User: The target is a B3/B4 tRNA-binding domain-containing protein.

Target sequence: MLTKSEYFKKTYPDAKLGILVMNDVKNLKTNPEFIKTKSLLKEQLLVQYKNYDRKEFVKSEPMCYYKNYYKKFKKTYPVLLQLESVVLKSNPIPNVSTIVEAMFIAELKNMLLTAAHDLDKIEIPIQLNLTHGTESFIGISNKEQFTAANDMMLSDQKGIISSILNGPDYRTRITNDTKNVLFSVYAPTGIDDITIHNHLNDIIKYVSIFSPNTKVHSLNIF

Starting minibinder: MTAEERAEAIARAAFEEYLADFEFDEDDDEVEVSVWYPVEVDDEDGDGFYYYVFLKQRMRRQR

The predicted pose of the binder on its target:
Amino acid sequence: MLTKSEYFKKTYPDAKLGILVMNDVKNLKTNPEFIKTKSLLKEQLLVQYKNYDRKEFVKSEPMCYYKNYYKKFKKTYPVLLQLESVVLKSNPIPNVSTIVEAMFIAELKNMLLTAAHDLDKIEIPIQLNLTHGTESFIGISNKEQFTAANDMMLSDQKGIISSILNGPDYRTRITNDTKNVLFSVYAPTGIDDITIHNHLNDIIKYVSIFSPNTKVHSLNIF
Amino acid sequence: MTAEERAEAIARAAFEEYLADFEFDEDDDEVEVSVWYPVEVDDEDGDGFYYYVFLKQRMRRQR
């Protein structure tokens, strides 16, 4: 299913990629038990971060590893802003679709950079590689994205499906019709397997709430 | 206004509110701030969804 390029292995020998494949997922607009789950997590996060200090928080794990990665490109870690929107600005957890919401709340809980793809739109095999800075692809917002050089990326036979700096693509996006999901976690150097496993297991737990007949096809760390 | 344009407007408003209080890291004079902001959108069937809007803004410290 997945290969690492030699270029990736030489440049980031200790970086990891988590892959979770779930089948027979029902993507819903809403689900009563999941609404309760999202509300409980938001309450927990508000308590956890009541004395939030960004400068101290970004030194903690896993934030420091993502900060080190993004700083090489003079960019901020977008999951940090997503967290601050909820815990500092009192913004609600978004209402989109339950697959996307499960990923979003798992990101808020664990702070690991995660993407979701419609597996039936991916043309396997997938390759973990680095961008060259000359590529473009249509991003999830349906707009052309231009790569920086040496960014971690995933590609299939039709092109780039995500990169750390530019996010996921439009072609493989989650839609109402999505039934089989690939979740990916980019883990820069320093993030251990246990942290990735716990995060992916949280996603399984969340998805199972609104889709109890779903099946975990595979969970792998590369 | 399309569903995509509505999603971008909602996300842009939240992003600009965040940027009003933006604080630079100790050693940075310039940084691109970015966010994935999930927004509910309808497709042609009325139930489609965008799940993230990607926004970015170059910020420069005045020193």

Expert: All structures and binding effects here are computed, not measured, and may be mistaken.

User: Binder Tyr18 hydrogen-bonds to target Arg54 and Glu84 and rests against Leu81 and Glu84, while Asp21 salt-bridges target Lys89. Does Y18F with D21S give the target a stronger partner?

Expert: No, a predicted equivalent, so the starting design remains the parent. Phe18 keeps the packing and Ser21 hydrogen-bonds to target Lys89, suggesting that neither the tyrosine hydroxyl nor the negative charge is essential.

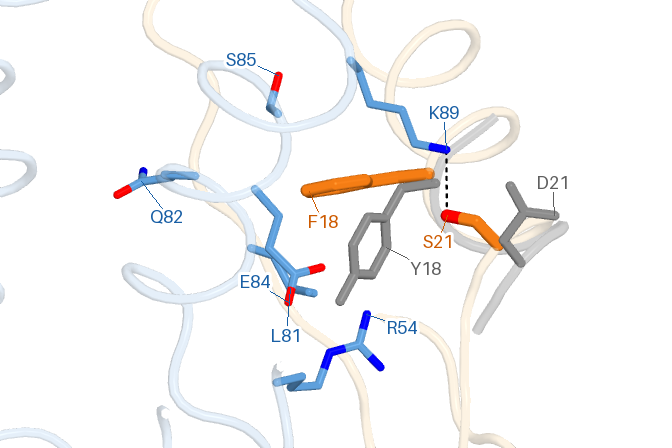
Y18F and D21S, old side chains gray and new orange, with target residues including Arg54, Glu84 and Lys89 in blue. Dashes in these pictures mark polar contacts in a single prediction; the text follows the consensus of the predictions, so the two can differ.

User: In the binder's helix, Glu4 grazes target Lys143 and Phe15 meets target Leu81. Is E4A with F15P an improvement or a regression?

Expert: A predicted regression. The mutant cannot be placed reliably on the target, plausibly because proline disrupts the helix.

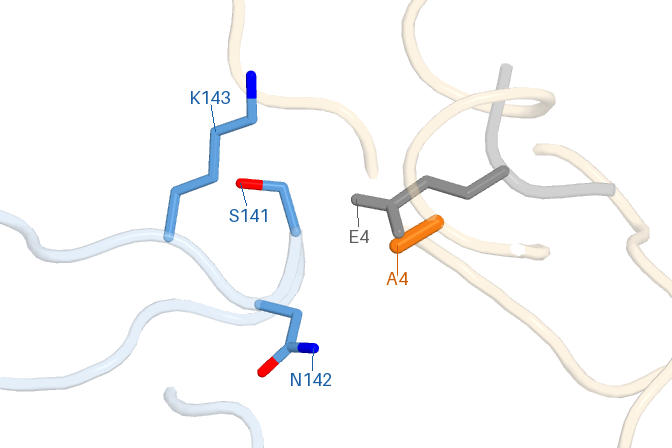
E4A near target Ser141, Asn142 and Lys143.

User: Binder Val35 touches target Leu81, and Phe49 has no lasting contact. What's the binding outcome of V35L with F49Q?

Expert: No meaningful shift is predicted, and the parent stays. Leu35 reaches target Leu81 and Gln82, so a slightly larger aliphatic side chain seems to fit.

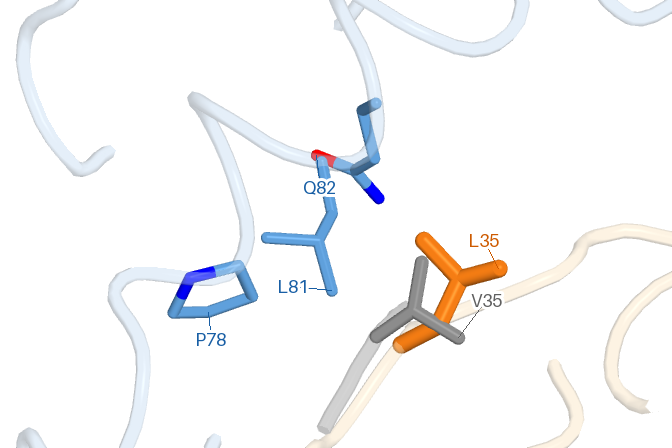
V35L beside target Pro78, Leu81 and Gln82.

User: Binder Ser34 hydrogen-bonds through its backbone to target Thr76, and Phe54 skims target Ser141, Gln145 and Leu165. Is the S34H, F54L mutant a poorer binder?

Expert: No, it is predicted to bind better and becomes the parent. His34 keeps that bond, adds one to target Thr76's backbone, and lies against Tyr70 and Lys75. Leu54 only brushes target Gln145. The histidine ring may fill space that serine leaves open, though neither swap is tested alone.

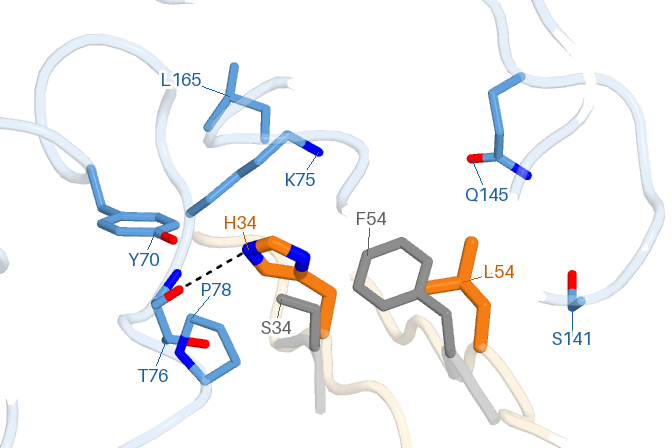
S34H and F54L with target Tyr70, Lys75, Thr76 and Gln145.

User: Binder Asp21 pairs with target Lys89, and Glu23 lightly touches target Arg54 and Lys55. Does D21L with E23H compromise recognition?

Expert: Yes, predicted recognition suffers. No dependable binding arrangement emerges, perhaps because two acids facing positive target residues disappear together.

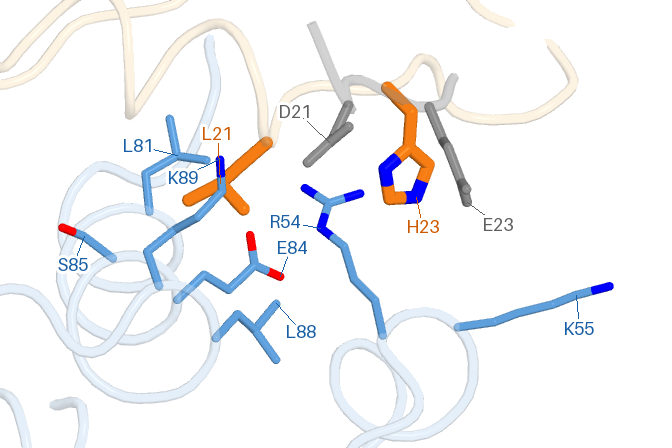
D21L and E23H near target Arg54, Lys55 and Lys89.

User: Binder Tyr18 now leans on target Arg54, Leu81 and Glu84, and His34 engages target Tyr70, Lys75 and Thr76. Does Y18V with H34W make a stronger partner?

Expert: No, an equivalent one by prediction, so neither swap is kept. Val18 touches target Leu81 and Ser85, while Trp34 adds target Pro78 and Leu165. Broader packing by the strand may offset contacts lost along the binder's helix.

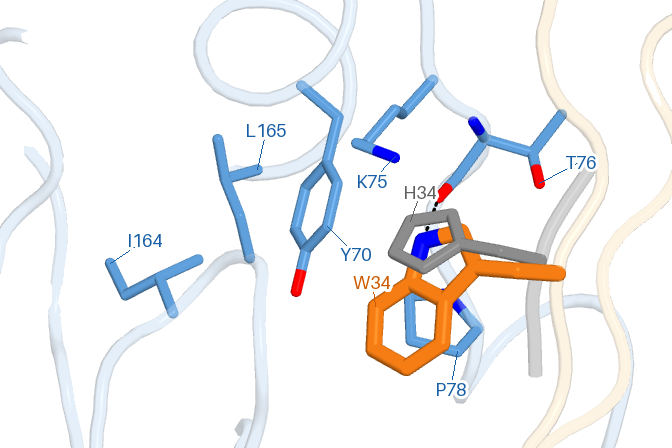
H34W among target Tyr70, Lys75, Pro78 and Leu165.

User: Binder Trp36 covers target Pro78 and Leu165 through Gly167, with a backbone bond to Gln82. Binder Met59 has no regular partner. Is W36Y with M59R an improvement or a regression?

Expert: A computed regression. Tyr36 keeps the backbone bond but otherwise engages only target Asn166, and Arg59 stays unengaged. The smaller ring probably covers this loop less well.

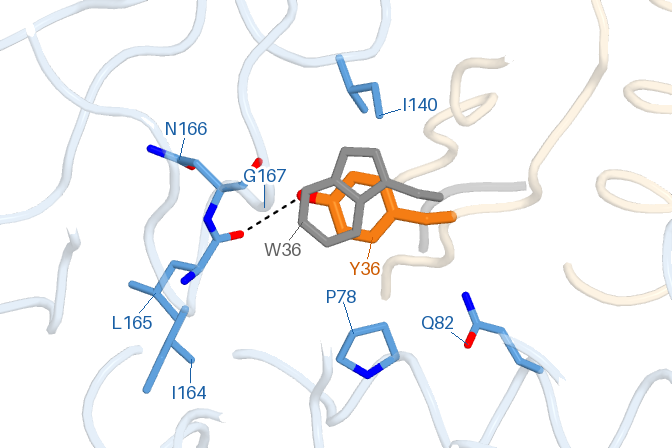
W36Y with target Pro78, Gln82 and Asn166.

User: Binder Asp21 bridges to target Lys89, and Val33 sits against target Thr76. What's the outcome of D21Q with V33G?

Expert: A large reduction in predicted binding. The mutant's placement is uncertain. Glycine may loosen the strand that pairs with the target, although the lost charge could contribute.

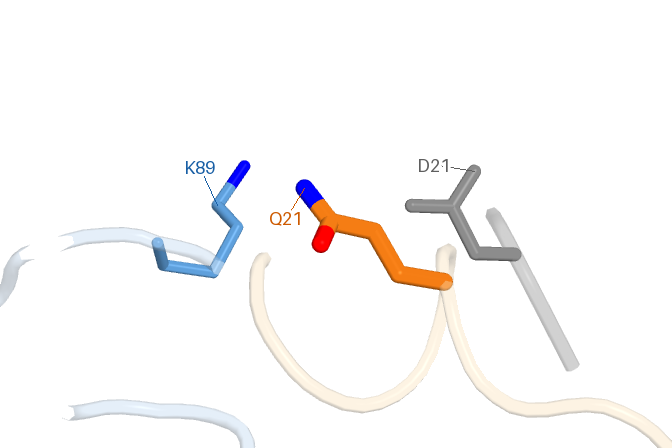
D21Q beside target Lys89.

User: Binder Phe49 makes no consistent contact, while Tyr50 lies across target Val96, Ser97 and Val100. Is the F49N, Y50I mutant a poorer binder?

Expert: No, it is predicted to bind far better, and both swaps carry forward. Ile50 touches only target Val96 and Asn49 holds nothing steadily, so their contacts don't explain the gain. Beta-branched isoleucine might suit the strand, or shedding an unused aromatic might help.

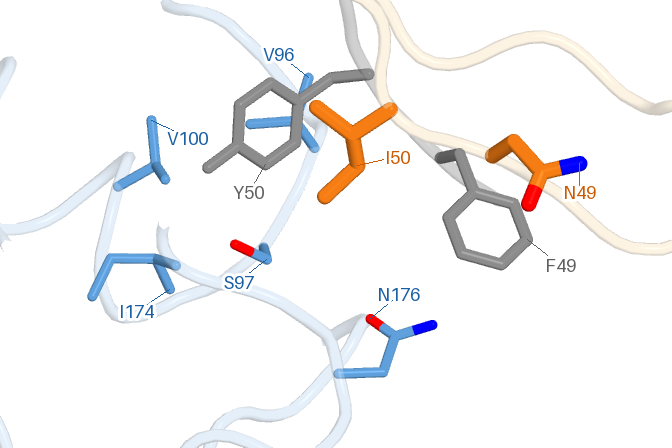
Y50I and F49N near target Val96, Ser97 and Val100.

User: In this parent, His34 contacts target Tyr70, Lys75, Pro78 and Leu165's backbone, and Val35 meets target Leu81 and Gln82. Does H34Y with V35F compromise recognition?

Expert: Yes, severely, the predictions say. Tyr34 makes hydrogen bonds but loses the packing, and Phe35 scarcely reaches target Gln82. Since position 34 tolerates tryptophan, bulk there seems an unlikely cause; ring shape or a poor fit at 35 may matter.

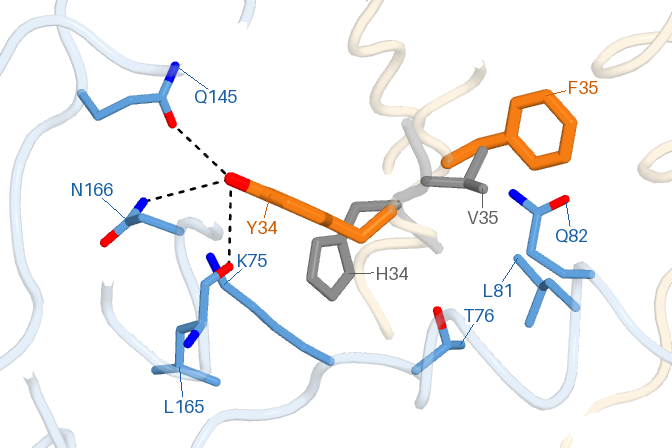
H34Y and V35F with target Thr76, Leu81, Gln82 and Leu165.

User: Binder Tyr18 contacts target Leu81 and hydrogen-bonds to Glu84, while Trp36 engages target Gln82, Ile140, Asn166 and Gly167. Does Y18L with W36Y give a stronger partner?

Expert: No, a much weaker one is expected. Leu18 trades target Glu84 for Ser85, and Tyr36 loses target Gly167. This fits a preference for tryptophan at 36, though both swaps may contribute.

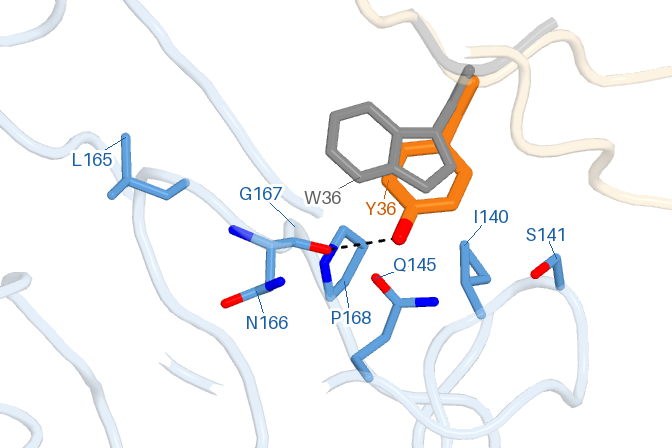
W36Y beside target Ile140, Asn166 and Gly167.

User: Binder Trp36 has those same contacts, and Pro38 nestles against target Pro94, Val96 and Val100. Is W36M with P38Y an improvement or a regression?

Expert: A regression in modelled binding. Tyr38 adds target Met103 and Phe104, but Met36 gives up target Asn166 and Gly167. The added packing may not make up for the missing indole ring.

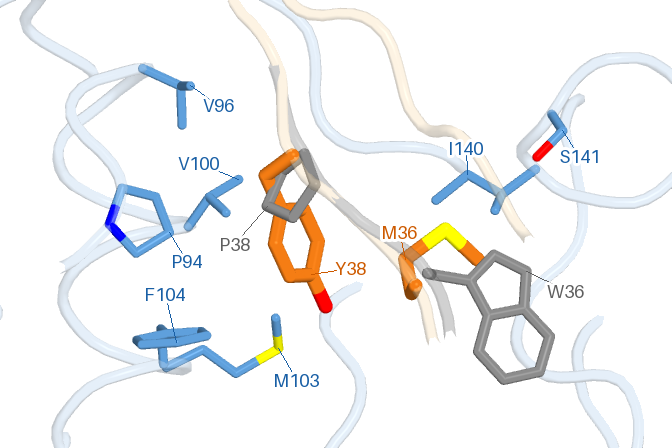
P38Y and W36M with target Pro94, Met103, Phe104 and Ile140.

User: Binder Ile50 touches target Val96, and Val53 grazes target Ser141. What's the binding outcome of I50N with V53I?

Expert: A large predicted reduction. Asn50 loses steady contact, while Ile53 still only grazes target Ser141. A polar amide is probably a poor match for the target's hydrophobic Val96.

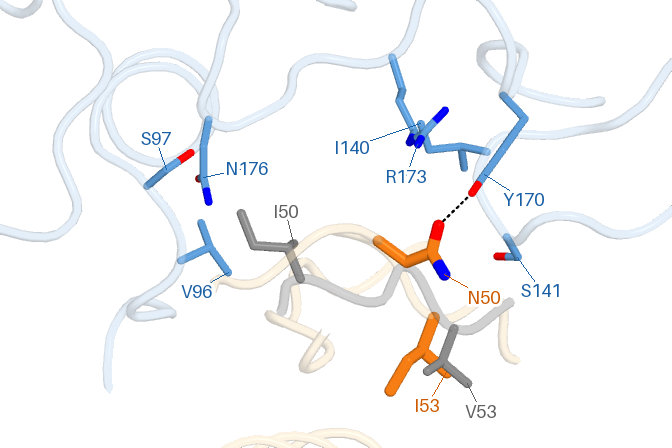
I50N and V53I near target Val96 and Ser141.

User: Binder Glu4 brushes target Lys143, while Tyr52 rests on target Ile140 and bonds through its backbone to Ser141. Is the E4P, Y52K mutant a poorer binder?

Expert: Yes, far poorer by prediction. No trustworthy bound structure results. Lysine may bring charge onto a hydrophobic surface, and proline may disturb the start of the helix.

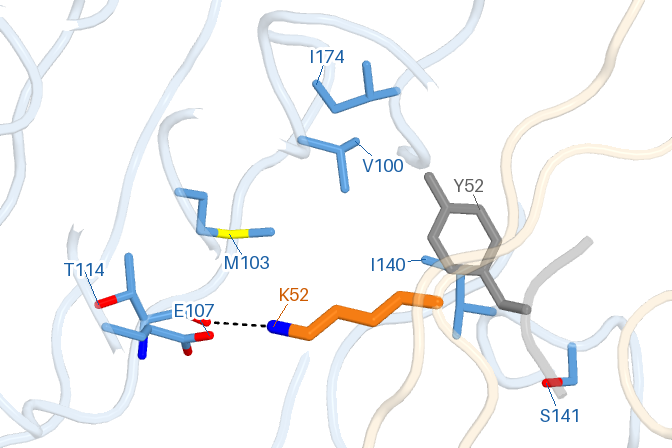
Y52K among target Val100, Ile140 and Ser141.

User: Binder Glu26 skims target Lys55, while Glu32 pairs backbones with target Lys74 and Thr76 and salt-bridges Lys75. Does E26D with E32D compromise recognition?

Expert: Yes, computed recognition declines. Yet Asp32 keeps those interactions and Asp26 gains a salt bridge to target Lys55, so the contacts leave this loss unexplained.

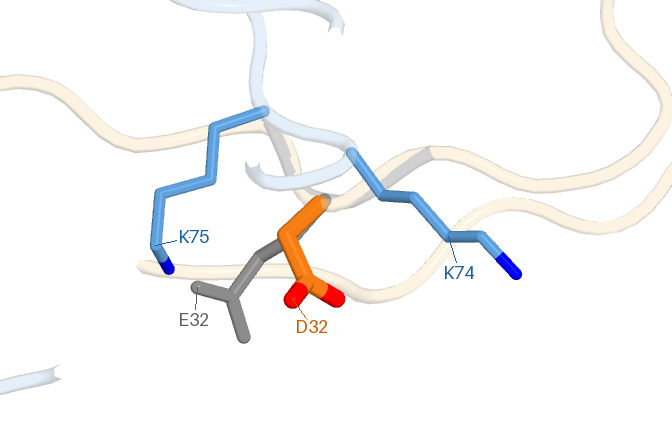
E32D beside target Lys74 and Lys75.

User: Which design comes out best overall?

Expert: The one carrying S34H, F49N, Y50I and F54L, which is predicted to bind far better than the start and has a confidently modelled interface.

Its sequence: MTAEERAEAIARAAFEEYLADFEFDEDDDEVEVHVWYPVEVDDEDGDGNIYYVLLKQRMRRQR

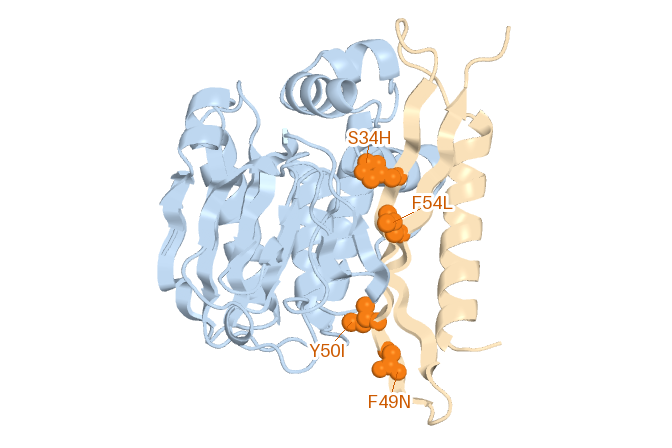
The final complex, target pale blue and binder pale orange, with side chains that differ from the start as orange spheres.

User: What does this target want from a binder?

Expert: The predictions favor a strand that pairs with the target's backbone at Lys74 and Thr76 through binder Glu32. Along it, they favor valine at 33, histidine or possibly tryptophan at 34 against target Tyr70 and Lys75, and valine or leucine at 35 against target Leu81. Binder Trp36 spans target Ile140, Asn166 and Gly167, and Pro38 meets the hydrophobic patch around target Val96. On the second strand, they favor Ile50 on that patch, alongside Asn49, and Tyr52 against target Ile140.

In the binder's helix, position 18 accepts tyrosine or phenylalanine against target Leu81, and valine when accompanied by Trp34. Aspartate or serine at 21 suits target Lys89, and the acidic loop that follows complements target Lys67 and Lys71.

Predicted binding falls in mutants with proline in the helix, glycine at 33, phenylalanine at 35, smaller residues at 36, asparagine at 50 or lysine at 52. It also falls when the acids at 21 and 23 are removed or those at 26 and 32 shortened. Because the swaps come in pairs, each single-position preference remains an inference.